# A minibinder against human acetyl-CoA carboxylase 2, residue by residue

The target, a segment of human acetyl-CoA carboxylase 2: GSSGSSGTCVFEKENDPTVLRSPSAGKLTQYTVEDGGHVEAGSSYAEMEVMKMIMTLNVQERGRVKYIKRPGAVLEAGCVVARLELDDPSKVHPSGPSSG

The starting binder, 94 residues long: PLSEEQRKQLLDGLKEQMPDELKKIFSKVEVDENNRVYLYNKEGNALSFPVNIGEGQSQIRLMTKDDDGKTYKIIFRFRLEDGEVYVKVTVEEQ

Modelled complex:
């Protein structure tokens, strides 16, 4: 259950699913979803190189990605890579065709 | 977030499930109080990621090459079931 309290004095921003941050320092190698493309919860949207390894970046919620960093950019831990526009306002996925 | 006991299960599970191939790459594994896993290489550089597995599971996927040019896919799977953390690490040669 969630508590409906507001007005906290603590800086709490790590739980914001609309801000996609780099988990580690490294280099953004490529995006696996087109800019503005839709992703499902748990899906990857990008790959980054860390310690000569490729690490996938994932979203927590379904939505559309909007890229901020470009491929080849040097990333720092916690830096903003992209934004995610959630489907959350309806709490349900759009069903049926896109026209309608 | 994970409790202290669950963080210890996470750390212990990572150490137990880490195959020898990965122990040559990652010399040290740590988990901090913010539920971040740190994997250190021999040069002292670290890869980190948060583990957020309320009542479900989470995966981290890595790809790497050894000195012979062989590609390995590494999958860390984290599962929280009835308050306990389970870890499985698989290594697949491409």
């Amino acid at each position: 259950g969630s508590s409906g309290s507001s007005g906290t004095c603590v800086f709490e921003k790590e739980n914001d699913p609309t801000v996609l941050r780099s988990p580690s320092a490294g280099k953004l190698t490529q995006y696996t979803v087109e800019d503005g493309g839709h992703v499902e919860a748990g899906s990857s949207y990008a790959e980054m190189e860390v310690m000569k390894m490729i690490m996938t970046l994932n979203v927590q919620e379904r939505g559309r990605v909007k890229y901020i960093k470009r491929p080849g950019a040097v990333l720092e831990a916690g830096c903003v890579v992209a934004r995610l526009e959630l489907d959350d306002p309806s709490k349900v996925h759009p069903s049926g065709p896109s026209s309608g | 977030p994970l409790s202290e006991e669950q963080r210890k299960q996470l750390l212990d599970g990572l150490k137990e499930q880490m195959p020898d191939e990965l122990k040559k790459i990652f010399s040290k594994v740590e988990v901090d109080e913010n539920n971040r896993v740190y994997l250190y290489n021999k040069e002292g550089n670290a890869l980190s990621f948060p583990v957020n597995i309320g009542e479900g599971q989470s995966q981290i996927r890595l790809m790497t090459k050894d000195d012979d040019g062989k590609t390995y896919k590494i999958i860390f799977r984290f599962r929280l079931e009835d308050g306990e953390v389970y870890v499985k690490v698989t290594v697949e040669e491409q």

The site on the target was built mostly from strands. Val50, Met53, Ile54 and Met55 formed a hydrophobic stretch with Met51 in the connecting loop, and Pro23 and Ser24 lay in a loop nearby. Glu47, Thr56 and Asn58 offered polar side chains.

In the starting design, the binder's fourth strand paired with the backbone of target Ile54. Binder Leu47 and Leu62 rested against target Met55, while binder Ile25, Phe26 and Thr64 met target Met53. Every structure and outcome here reflects how a prediction model saw the interface, and none was measured in a laboratory.

## The fourth strand and its surroundings

M63R, in the binder's fourth strand, ranked better than the start and became the working design. Methionine had contributed only a backbone hydrogen bond to target Ile54. Arginine kept that bond, laid its side chain against Ile54 and formed a salt bridge with target Glu47, while binder Arg61 gained a backbone pairing with target Thr56. A long aliphatic stem with a positive tip seemed well suited to a hydrophobic residue lying beside an acid.

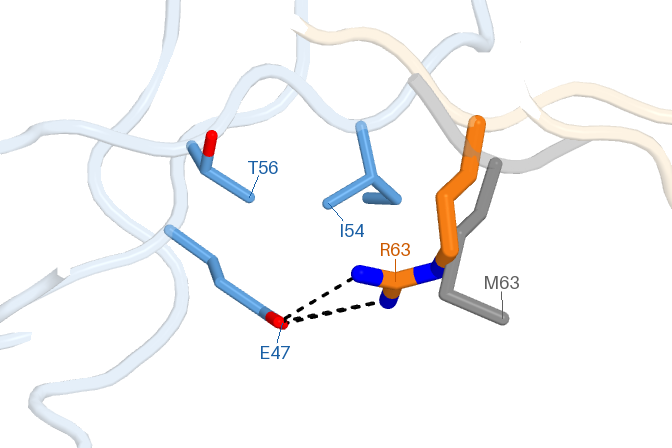
M63R with target Glu47, Ile54 and Thr56, showing the old side chain in gray, the new one in orange and the target's residues in blue. Each close-up shows one of several predicted models, with close polar atoms joined by dashes; the description keeps to bonds found in a majority of the models.

E43W, in a binder loop, ranked far worse and was dropped. Neither glutamate nor tryptophan held a steady contact with the target, yet the binder's pose shifted. The contacts at this position did not explain the loss.

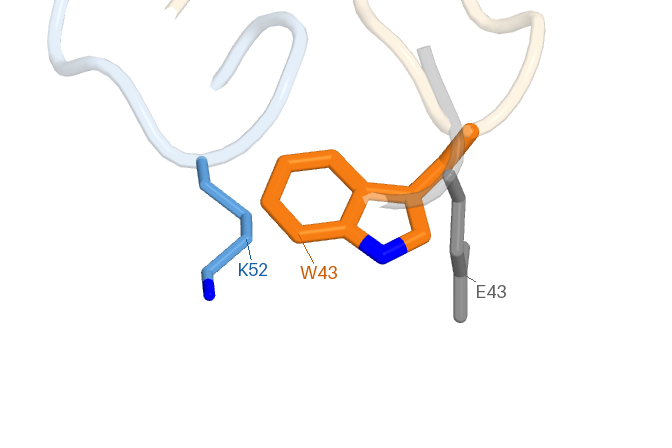
E43W, drawn with target Lys52.

With N45E+G54S+R61E, the modelled interaction got stronger, and all three replacements were kept. Binder residue 45, in the third strand, grazed target Met51 before and after, and loop residue 54 made no lasting contact in either form. In the fourth strand, Glu61 retained arginine's backbone pairing with target Thr56. The contacts gave no clear reason for the gain, and no single replacement could be credited.

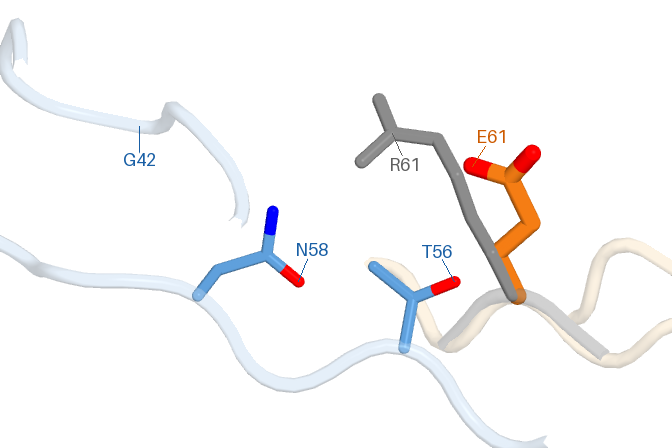
R61E, drawn with target Gly42, Thr56 and Asn58.

R36M+I60Q ranked better and became the working design. In the binder's second strand, Arg36 had hydrogen-bonded to the backbone of target Pro23, whereas methionine leaned against that proline. In the fourth strand, Ile60 had lacked a steady partner, but glutamine lay against target Met55 and hydrogen-bonded to the backbone and side chain of target Thr56. Binder Phe49 also settled onto Met55, and binder Glu61 onto Thr56. An amide is a plausible match for a threonine and its exposed backbone, although the two replacements were not tested apart.

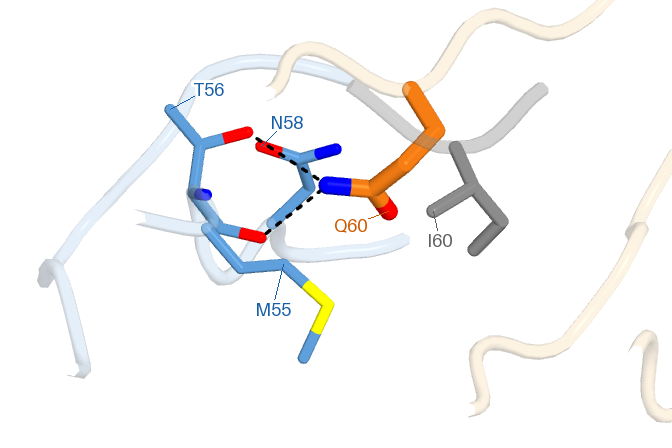
I60Q beside target Met55, Thr56 and Asn58.

Q60F+R63M, both in the fourth strand, made the modelled interaction much weaker and was set aside. Phenylalanine still reached target Met55 but could not supply glutamine's hydrogen bonds to Thr56. Methionine kept the backbone bond to target Ile54 while giving up the side-chain packing there and the salt bridge to Glu47. Binder Met36, Glu45 and Phe49 lost their contacts too. The missing polar interactions probably mattered, though their separate costs were unknown.

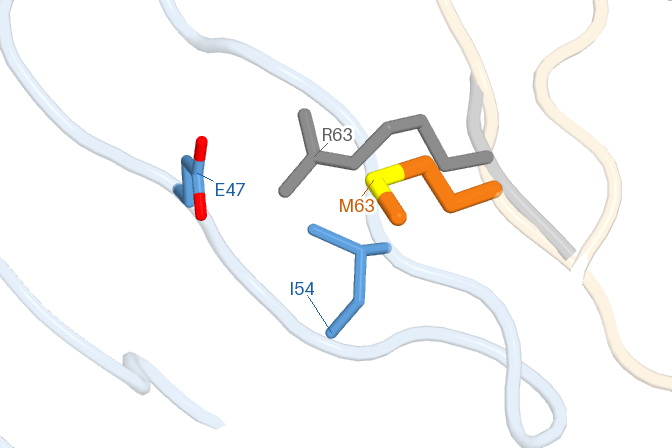
R63M beside target Glu47 and Ile54.

## Across the third and fourth strands

The variant E45T+L62E ranked far worse, leaving the working design unchanged. Binder Glu45, in the third strand, had rested on target Met51, and Leu62, in the fourth, on target Met55. The variant could not be placed reliably, so there were no new contacts to read. Burying a carboxylate against methionine would be costly, which made L62E the likelier cause without clearing E45T.

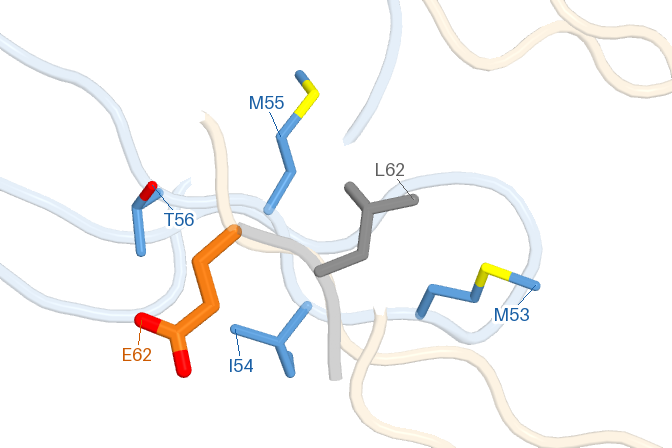
L62E laid onto the earlier design's pose, with target Met53, Ile54, Met55 and Thr56.

E55N+S58W strengthened the modelled interaction and was carried forward. Binder Glu55, in a loop, had sat close to the like charge of target Glu61; the neutral asparagine instead brushed target Ala41 and Gln60. In the fourth strand, Ser58 had made no steady contact, whereas tryptophan spread over target Gly42, Asn58 and Val59. Glycine leaves room for a broad ring to approach the backbone, so both added packing and relief of repulsion may have helped.

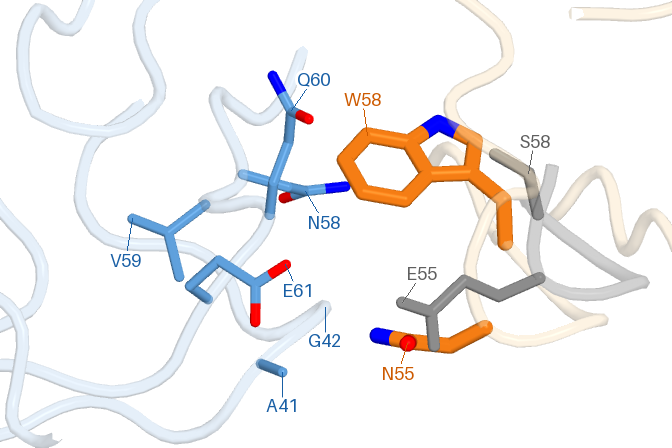
S58W and E55N among target Ala41, Gly42, Asn58, Val59, Gln60 and Glu61.

F49D+E61L ranked far worse and was not kept. Binder Phe49, in the third strand, had touched target Met55, while binder Glu61 had both hydrogen-bonded to and rested on target Thr56. No trustworthy pose emerged for the variant. Trading an aromatic ring for a charge beside methionine was a plausible cause, but the leucine could also have contributed.

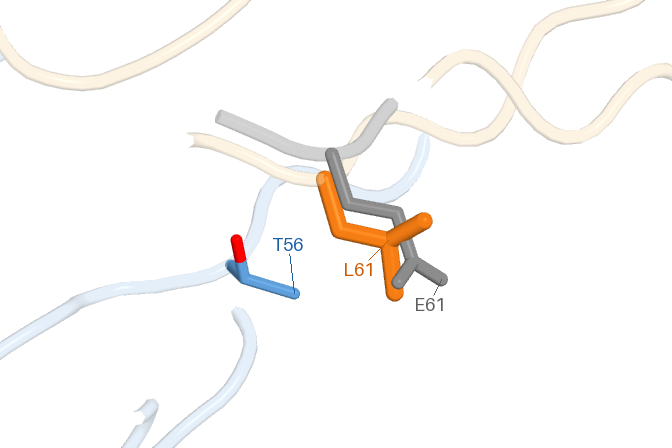
E61L laid onto the earlier design's pose, with target Thr56.

## Around the target's methionines

L22R, in the binder's second helix, weakened the modelled interaction, so leucine stayed. It had only skimmed target Met53, and arginine found no steady partner at all. Binder Phe26 also lost its contact with target Met51, suggesting that Leu22 helped position neighbouring side chains in a way that a charged residue could not.

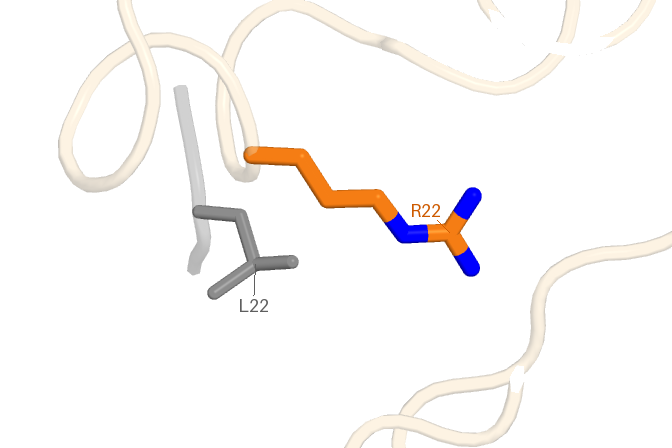
L22R, with the old binder laid onto the new pose.

F26Y+L47Y+E61G ranked far worse and was discarded. Binder loop residue 26 kept target Met53 but lost Met51. In the third strand, Tyr47 retained leucine's contacts with target Val50 and Met55 and added Met53. Binder Gly61 preserved the hydrogen bonds to target Thr56 but had no side chain to rest there. Although binder Asn55 settled against target Ala41, binder Ile25, Met36 and Asn41 all lost their packing. The added bulk and hydroxyls may have unsettled the hydrophobic patch, or glycine may have loosened the strand.

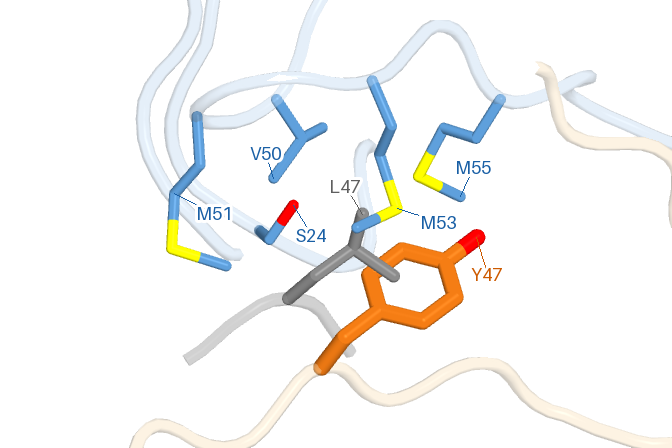
L47Y among target Ser24, Val50, Met51, Met53 and Met55.

The modelled interaction became much weaker with N41S+Q60L, and neither replacement was retained. In the second strand, Asn41 had lain against target Met51, which the shorter serine hardly reached. Binder Leu60 touched target Met55 but gave up glutamine's hydrogen bonds to Thr56, and contacts from binder Met36, Phe49 and Asn52 disappeared. Like phenylalanine earlier, leucine suggested that hydrophobic contact could not substitute for those bonds, though both came with a second replacement.

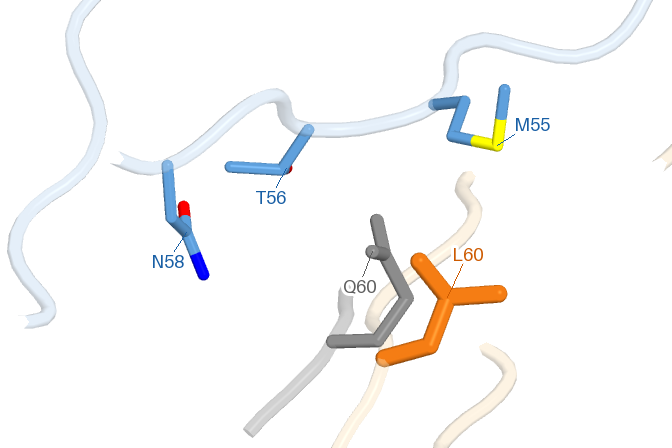
Q60L beside target Met55, Thr56 and Asn58.

I25A, in the second helix, ranked about the same, and the working design kept isoleucine. Alanine only grazed target Met53, where isoleucine had been well seated, but binder Leu47 now reached that methionine. This compensation may explain why the smaller side chain was tolerated.

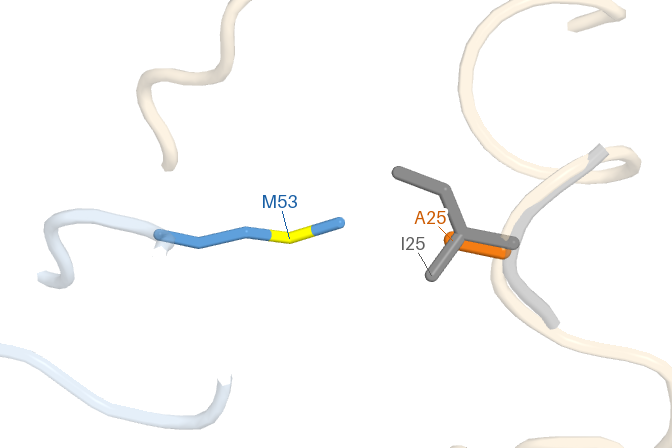
I25A beside target Met53.

## The face and edge of the binder's sheet

L47A+S48A+L62E ranked far worse and was dropped. In the working design, Leu47 had covered target Val50 and Met55, Ser48 beside it had hydrogen-bonded to target Pro23 and Ser24, and Leu62 had met Met55 from the fourth strand. The prediction gave no dependable placement for the variant. Losing both leucines probably stripped Met55 of much of its hydrophobic cover, but that could not be separated from losing the serine hydroxyl.

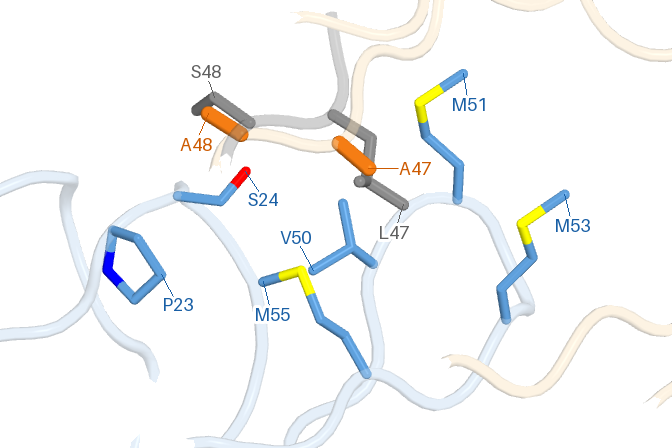
L47A and S48A laid onto the earlier design's pose, with target Pro23, Ser24, Val50, Met51, Met53 and Met55.

With W58N, in the fourth strand, the modelled interaction got weaker, so tryptophan remained. The small amide held none of the ring's contacts with target Gly42, Asn58 and Val59. Binder Met36 also came off target Pro23, binder Asn52 came off target Gln60, and binder Glu61 lost a hydrogen bond to target Thr56. This single replacement supported a contribution from the tryptophan itself, probably through its broad surface.

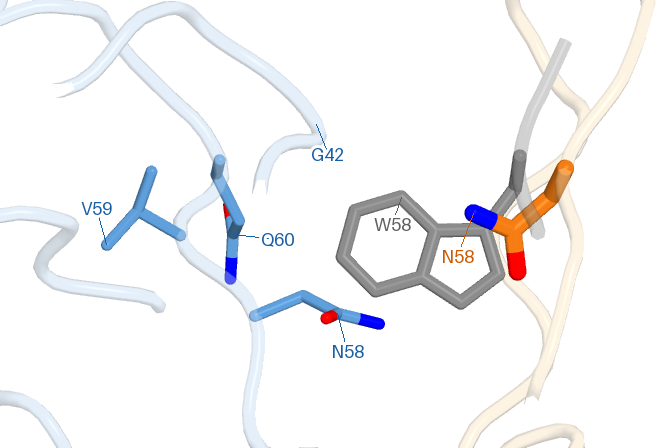
W58N among target Gly42, Asn58, Val59 and Gln60.

L47N, in the third strand, ranked far worse and was not adopted. Asparagine still touched target Val50 but exchanged Met55 for Met51. Binder Ile25 lost target Met53, Phe26 lost Met51, and Ser48 lost its bond to Ser24. A new hydrogen bond from binder Asn55 to target Glu61, and packing of binder Gln60 against Met55, did not compensate. Since asparagine is roughly leucine's shape, its polarity was the likely problem.

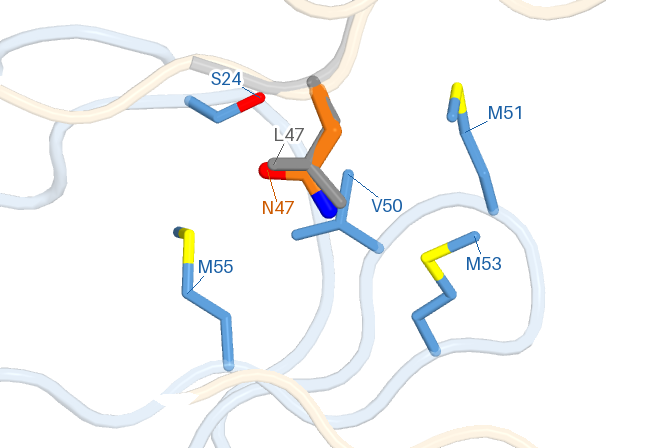
L47N among target Ser24, Val50, Met51, Met53 and Met55.

L62F, in the fourth strand, left the modelled interaction essentially unchanged, and leucine was retained. The ring kept the contact with target Met55 and extended to Met53, while binder Asn41 and Phe49 lost their packing. The position apparently accepted a larger hydrophobic group, with gains and losses roughly cancelling.

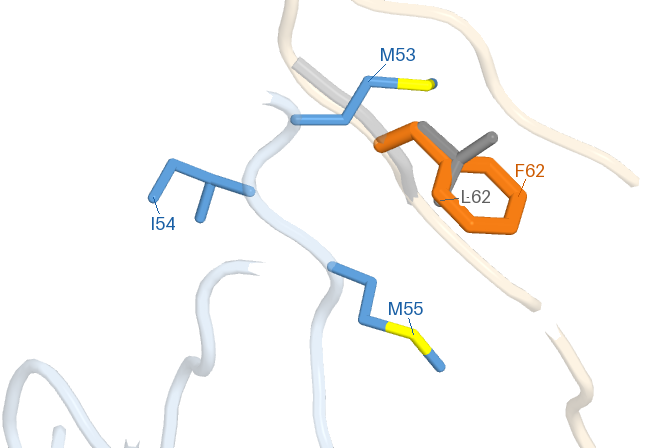
L62F beside target Met53, Ile54 and Met55.

L22D+L62R ranked far worse, and the working design stood. The helix leucine had lightly touched target Met53 and the strand leucine had rested on Met55; with both replaced by charged residues, the binder found no reliable pose. Together with the glutamate variants, this suggested that position 62 tolerated neither charge, although a charge was never introduced there alone.

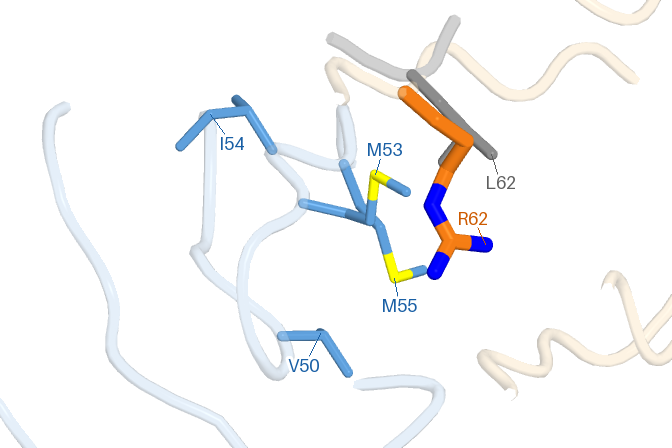
L62R, drawn with target Val50, Met53, Ile54 and Met55.

## The whole interface

The best design carried R36M+N45E+G54S+E55N+S58W+I60Q+R61E+M63R. It ranked far better than the start, and its interface was predicted with confidence.

Its sequence: PLSEEQRKQLLDGLKEQMPDELKKIFSKVEVDENNMVYLYNKEGEALSFPVNISNGQWQQELRTKDDDGKTYKIIFRFRLEDGEVYVKVTVEEQ

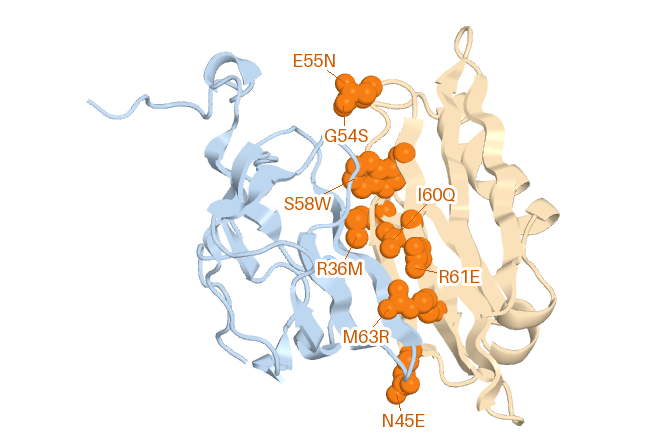
The final complex, with the target in pale blue, the binder in pale orange and the side chains that differ from the start as orange spheres.

The predictions favored a binder strand paired with the backbone of target Ile54 and Thr56, with side chains matched to the surface along it. That meant arginine at binder position 63 to reach target Glu47, and tryptophan at 58 to cover target Gly42, Asn58 and Val59, each supported by a single replacement. Glutamine at binder position 60, hydrogen-bonding to target Thr56, also appeared preferable to hydrophobic residues, though that evidence came only from combined changes.

Over target Val50, Met51, Met53 and Met55, the predictions favored hydrophobic cover: leucine at binder position 47, leucine or phenylalanine at 62, and a supporting leucine at 22. Binder Phe26 and Phe49 belonged to the same patch but were never changed alone, while position 25 tolerated alanine. The clearest things to avoid were a polar residue at binder position 47, arginine at 22 and a small side chain at 58. Charges at binder positions 49 and 62, facing target Met55, appeared only in variants whose predicted interaction was much weaker.